# Fitting an antibody to a DUF3883 domain-containing protein

The chemical problem at this site was its mixed character. A helical stretch set aromatic and aliphatic side chains among charged and polar ones, with lysine and arginine nearby. An antibody Fv had to cover the greasy patches without stranding the polar groups between them.

The target, a DUF3883 domain-containing protein or possibly one domain of it: MIESKAIEFVAKYYQNLGYSVIDRQKDNVGYDLLVENSIEKLHIEVKGTSGPDRRFFLSRNERRKSEEIPEWRLALVSSALSKPRMKIYTASEMERAFSFDAKCWECTENNQDTSL

The starting Fv: VH: EVQLQESGPSLVKPSQTLSLTCSVTGDSVTRGAWSWIRKFPGNKLEYMGYITGLGNTYYHPSLKSRISITRDTSKNQYYLQLNSVTTEDTATYYCARPVYDYWGQGTSVTVSS VL: DIVLTQSPATLSVTPGDSVSLSCRASQSVYIFLHWYQQKSHESPRLLIKYADELESGIPSRFSGSGSGTDFTLSINSVETEDFGMYFCQQTWSNPYTFGGGTKLEIK

All structures and effects on binding were computed from modelled interfaces, and none was measured. H: and L: mark the heavy and light chains, each numbered sequentially, and residues without a prefix belong to the target.

At the start, the light chain laid aromatic residues against the helix around Phe9, Lys12 and Tyr13, while the heavy chain reached Leu17, Ser38 and Ile39. Each round mutated the baseline, the best design up to that point.

## 1. L:I31V

Per the model, L:I31V probably left recognition of the target intact. In CDR-L1, L:Ile31 had only grazed Pro84 and Arg85, and the shorter valine rested against Pro84. Either branched hydrocarbon seemed to suit this spot, and the baseline kept isoleucine.

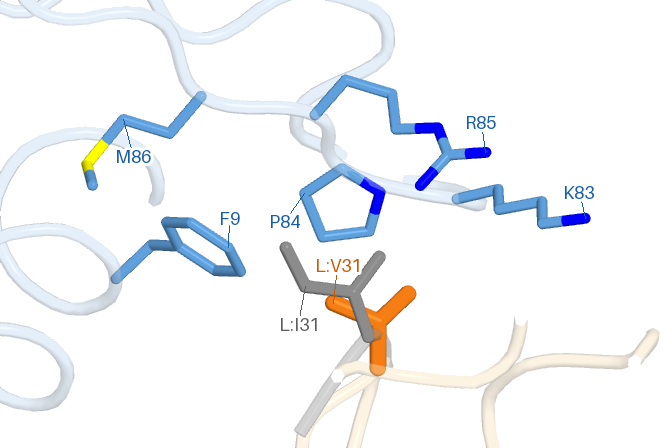
L:I31V near Phe9, Pro84 and Arg85, with the old side chain gray, the new one orange and target residues blue. In every panel, a dashed line is a polar contact in that particular model; the text counts only contacts that most of the models share.

## 2. H:A33L and L:S93D

The variant with H:A33L and L:S93D was predicted to bind more favorably than the baseline. H:Ala33 in CDR-H1 had scarcely reached Leu17 and Gly18, whereas leucine packed against Asn16 and Gly18. In CDR-L3, aspartate replaced an unengaged serine and formed a salt bridge with Lys12. H:Thr30 also gained a hydrogen bond to Ser38.

Better packing and charge pairing were both plausible causes, but their shares could not be separated. Both mutations entered the baseline.

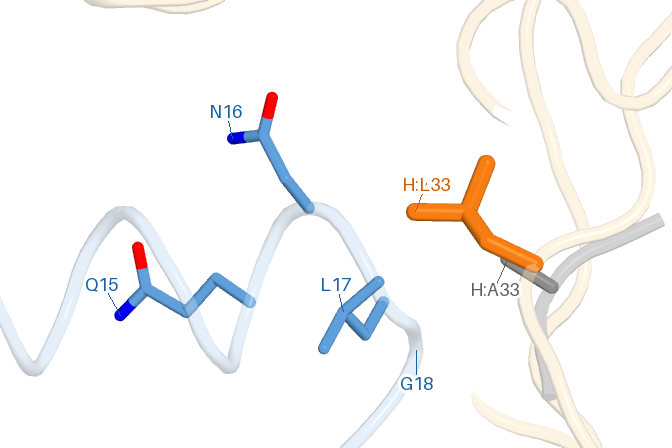
H:A33L beside Asn16, Leu17 and Gly18.

## 3. H:G53N

With H:G53N, predicted affinity fell sharply, and the mutation was dropped. H:Gly53 in CDR-H2 had just brushed Gly18, and the asparagine variant could not be placed reliably. The loop may have needed glycine's small size or backbone freedom.

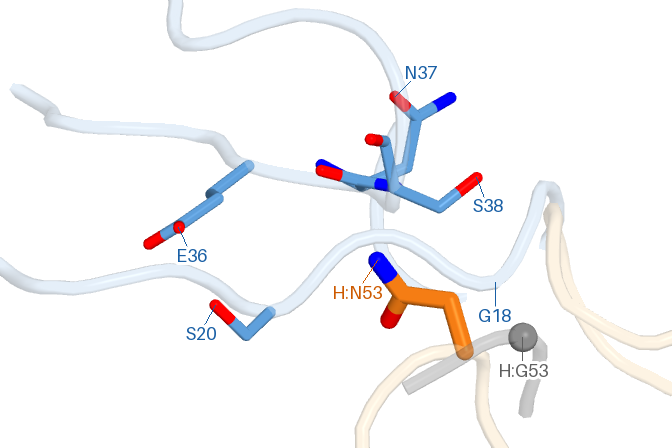
H:G53N laid onto the earlier pose, near Gly18, Ser20 and Glu36.

## 4. H:L33N and L:I31D

Per the model, H:L33N with L:I31D probably impaired recognition severely. H:Leu33 had covered Asn16 and Gly18, and L:Ile31 had leaned on Pro84. No trustworthy complex emerged with polar groups in their place. Losing either nonpolar contact could have been responsible, and neither mutation was kept.

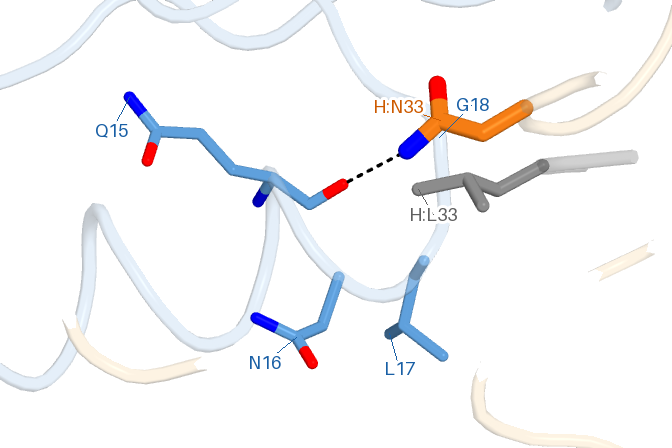
H:L33N beside Asn16, Leu17 and Gly18.

## 5. L:D52W and L:T91N

The variant combining L:D52W and L:T91N was computed to bind far less favorably and was set aside. L:Asp52 in CDR-L2 had paired with Lys83 and Arg85, while L:Thr91 in CDR-L3 had made backbone and side-chain hydrogen bonds with Asn16. Tryptophan could not supply the charge, and asparagine might have disturbed the bonding geometry. The model found no convincing pose, and neither mutation could be singled out.

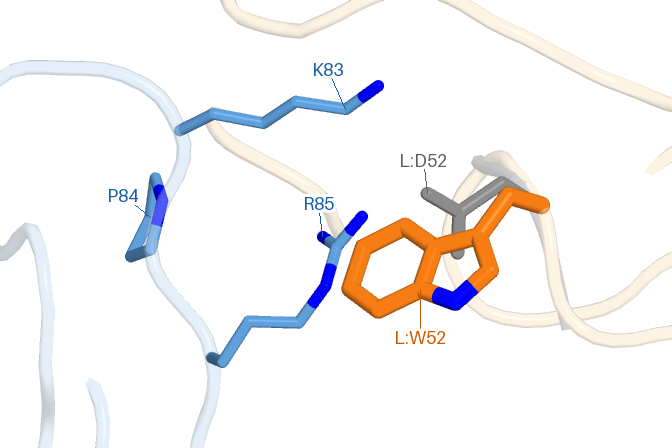
L:D52W laid onto the earlier pose, near Lys83, Pro84 and Arg85.

## 6. L:F32Y

With L:F32Y, affinity was predicted to drop steeply, so phenylalanine stayed. L:Phe32 in CDR-L1 had nestled among Phe9, Lys12, Tyr13 and Asn16. Adding just a hydroxyl left the binding mode uncertain, suggesting a snug site with little tolerance for a polar ring substituent.

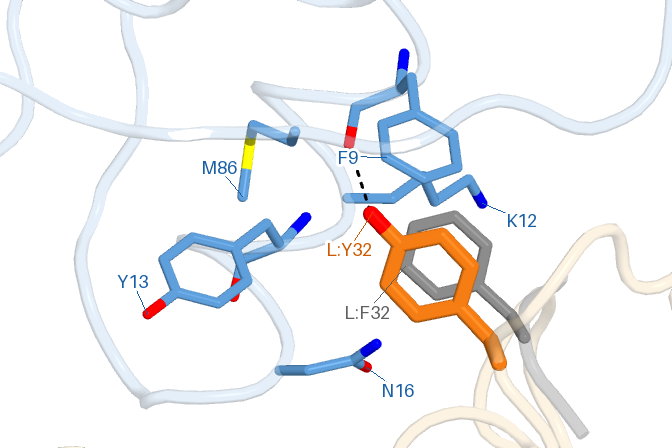
L:F32Y among Phe9, Lys12, Tyr13 and Asn16.

## 7. L:F32Y and L:W92F

Per the model, L:F32Y with L:W92F probably damaged recognition badly, and both were discarded. L:Trp92 in CDR-L3 had lain across Glu8, Phe9 and Lys12, with a backbone hydrogen bond to Lys12. Shrinking it did not restore a dependable pose. Since L:F32Y alone had been so disruptive, this round said little about position 92.

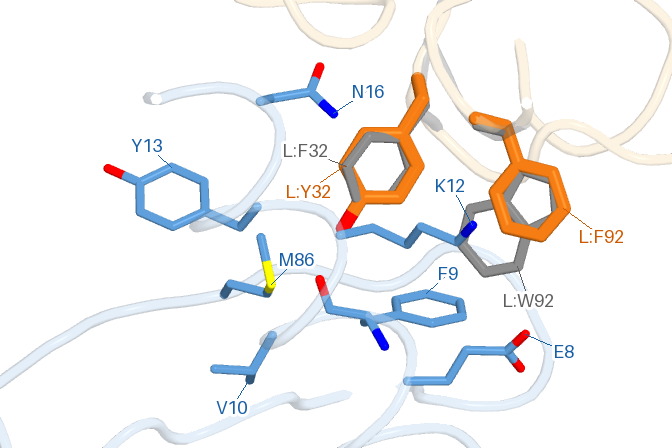
L:F32Y and L:W92F laid onto the earlier pose, near Glu8, Phe9, Lys12 and Tyr13.

## 8. L:Y30F

From simulations of the complex, the L:Y30F variant was expected to bind about as favorably as the baseline, which was retained. L:Tyr30 in CDR-L1 had hydrogen-bonded to Lys5 and packed against Phe9. Phenylalanine gave up both interactions and met Pro84 instead. The hydroxyl appeared dispensable, perhaps because the new nonpolar contact compensated.

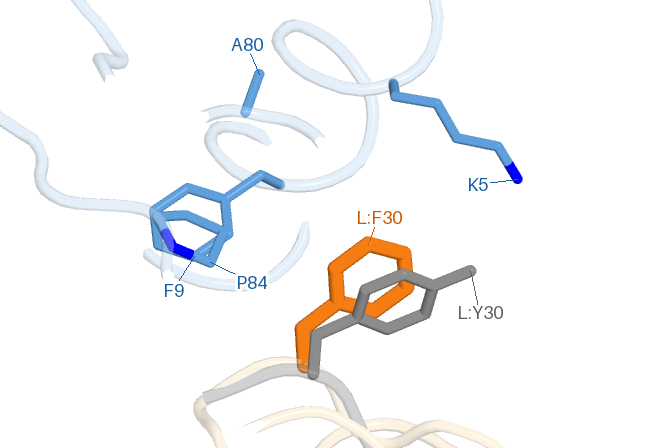
L:Y30F near Lys5, Phe9 and Pro84.

## 9. H:Y100F

With H:Y100F, predicted affinity stayed put, as did the baseline. H:Tyr100 in CDR-H3 had touched Leu17, while phenylalanine made no lasting contact. The hydrogen bond that H:Thr30 had gained to Ser38 also disappeared. Neither interaction seemed to contribute much.

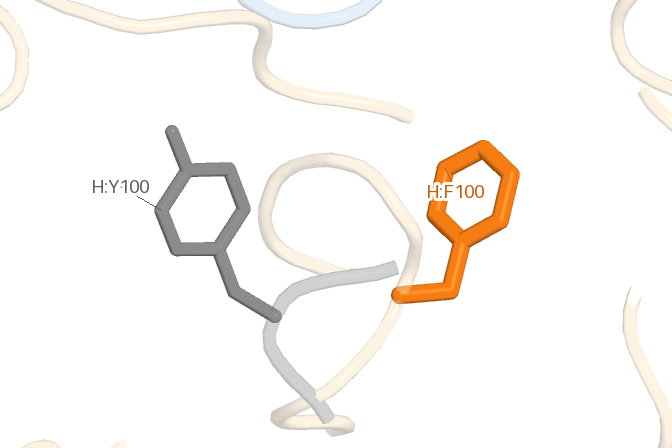
H:Y100F with the old binder laid onto the new pose and no target residue close enough to draw.

## 10. L:Y96L

Per the model, L:Y96L probably impaired recognition, and it was not kept. L:Tyr96 in CDR-L3 had only skimmed Asn16, and leucine lost even that. L:Tyr30 gained packing against Lys5, but H:Leu33 left Asn16, the L:Asp93 salt bridge to Lys12 broke, and H:Thr30 lost a hydrogen bond to Ser38. These scattered losses suggested that the ring helped position neighboring loops.

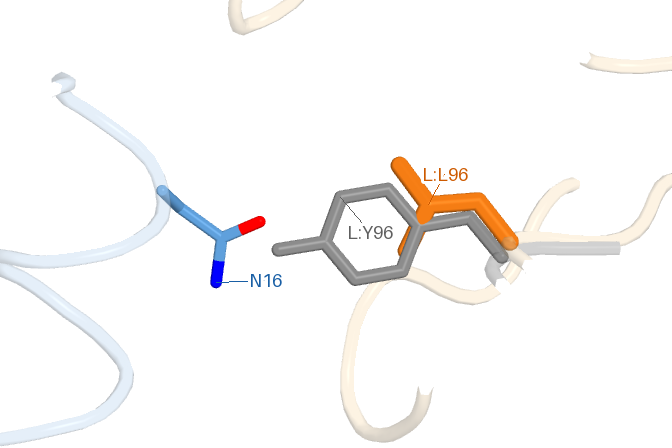
L:Y96L near Asn16.

## 11. H:L33I

The H:L33I variant was predicted to bind much less favorably, so leucine remained. Its packing against Asn16 and Gly18 gave way to an unresolved binding mode. The isomers are similarly hydrophobic, which pointed to shape: isoleucine branches next to the backbone and may have crowded a spot that accepted alanine and leucine.

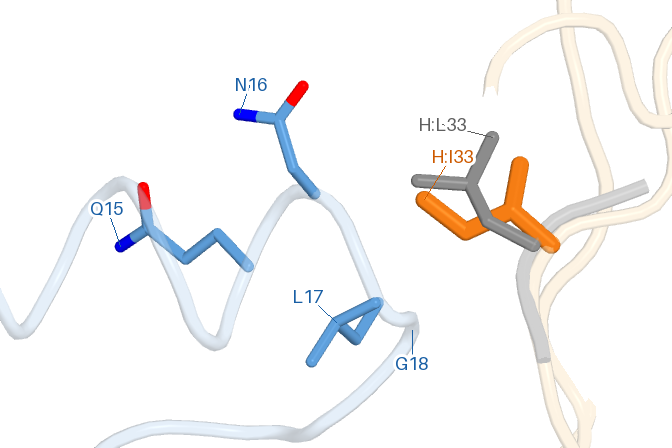
H:L33I beside Asn16, Leu17 and Gly18.

## 12. H:L54Y

With H:L54Y, expected affinity decreased greatly, and the baseline stood. H:Leu54 in CDR-H2 had rested along Glu36, Asn37 and Ser38. The tyrosine variant had no credible placement. Despite those polar neighbors, a longer, rigid ring probably fitted less well than leucine.

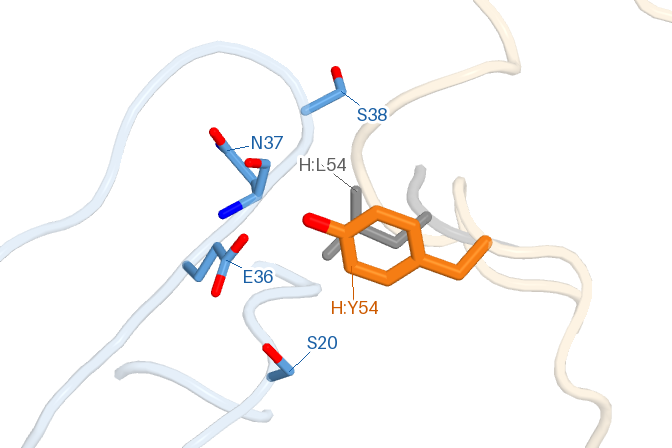
H:L54Y near Glu36, Asn37 and Ser38.

## 13. L:F32H and L:D93L

Per the model, L:F32H with L:D93L probably weakened recognition drastically, and neither was carried forward. Histidine replaced the phenyl ring seated among Phe9, Lys12, Tyr13 and Asn16, while leucine removed the charge facing Lys12. The pose became unreliable. This fitted an aversion to polarity at position 32, although the paired mutation prevented a firm assignment.

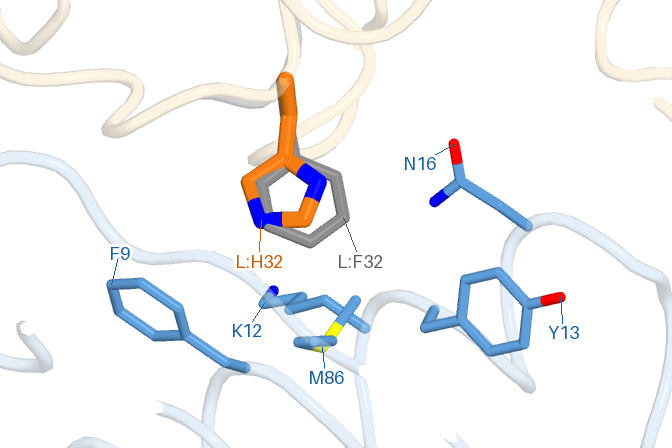
L:F32H laid onto the earlier pose, among Phe9, Lys12, Tyr13 and Asn16.

## 14. H:P98N

In simulations, the H:P98N variant was predicted to bind more favorably, and it became the baseline. H:Pro98 in CDR-H3 had by then lost its original contact with Leu17, and asparagine restored that packing. H:Val99 also settled against Asn16, and L:Tyr96 hydrogen-bonded to it. Removing proline's constraint may have let the loop seat better. The gain came despite loss of the salt bridge between L:Asp93 and Lys12.

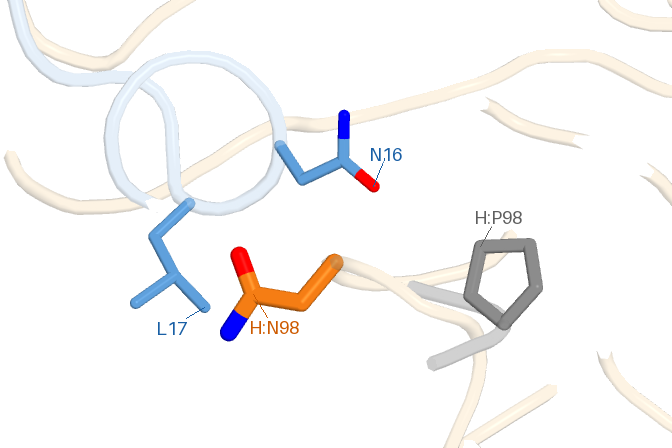
H:P98N near Asn16 and Leu17, with the old binder laid onto the new pose.

## 15. H:Y100M

With H:Y100M, affinity was predicted to hold roughly steady, and tyrosine was retained. Neither side chain consistently touched the target in this background. A hydrogen bond from framework L:Ser67 to the Ser82 backbone vanished at no evident cost. As in round 9, position 100 looked permissive.

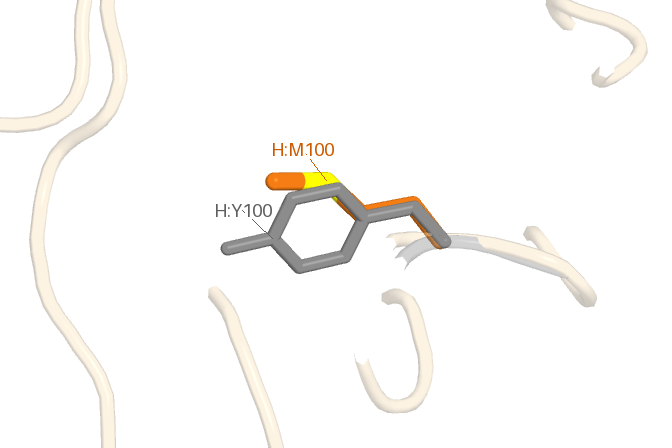
H:Y100M, with no target residue close enough to draw.

## 16. L:Y30V

Per the model, L:Y30V probably enhanced recognition greatly, and it joined the baseline. Valine surrendered tyrosine's hydrogen bond to Lys5 but packed against both Phe9 and Pro84. L:Asp93 regained its salt bridge to Lys12, while L:Ile31 left Pro84 and L:Ser67 lost its bond to Ser82. Phenylalanine had been neutral here in an earlier background, so compact shape probably mattered more than removing the hydroxyl.

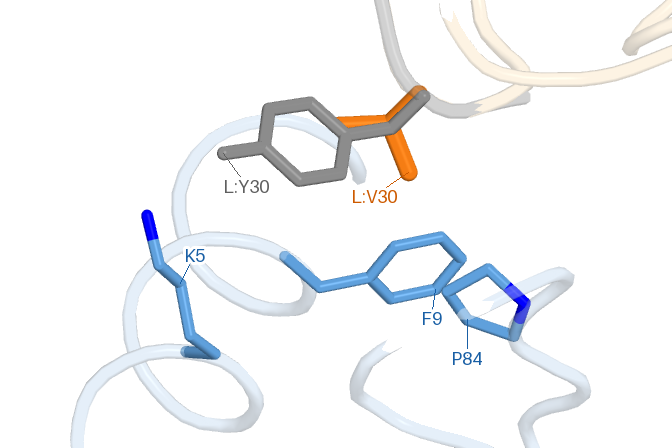
L:Y30V near Lys5, Phe9 and Pro84.

## The final design

The best design carried H:A33L, H:P98N, L:Y30V and L:S93D. It was predicted to bind far better than the starting Fv, with a confidently modelled interface.

Its sequences: VH: EVQLQESGPSLVKPSQTLSLTCSVTGDSVTRGLWSWIRKFPGNKLEYMGYITGLGNTYYHPSLKSRISITRDTSKNQYYLQLNSVTTEDTATYYCARNVYDYWGQGTSVTVSS VL: DIVLTQSPATLSVTPGDSVSLSCRASQSVVIFLHWYQQKSHESPRLLIKYADELESGIPSRFSGSGSGTDFTLSINSVETEDFGMYFCQQTWDNPYTFGGGTKLEIK

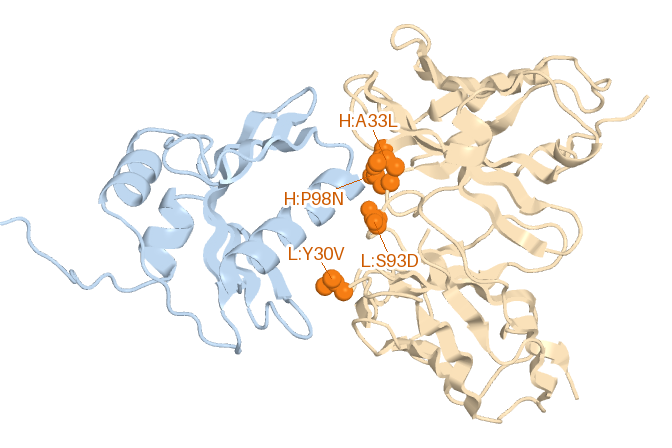
The final complex, with the target pale blue, the binder pale orange and side chains that differ from the start as orange spheres.

## What this target wanted

The predictions favored close-fitting nonpolar side chains on the helix: phenylalanine at L:32 among Phe9, Lys12, Tyr13 and Asn16, and a compact valine at L:30 between Phe9 and Pro84. L:Trp92 and L:Tyr50 completed the aromatic cover, though neither was tested alone. On the heavy chain, they favored leucine at H:33 over Asn16 and Gly18, glycine at H:53, and leucine at H:54 along Glu36 to Ser38.

Around Asn16 and Leu17, they preferred asparagine to proline at H:98 and tyrosine to leucine at L:96, with L:Thr91 supplying hydrogen bonds. Acidic L:Asp52 and L:Asp93 complemented Lys83, Arg85 and Lys12, although their individual worth was never isolated and the Lys12 bridge came and went.

The predictions argued against a polar ring at L:32, early branching at H:33 and added bulk at H:53 or H:54. There was more latitude at H:100, and L:31 accepted valine. Overall, they favored exact shape at the closely packed positions, where even a hydroxyl or a shifted methyl group was costly.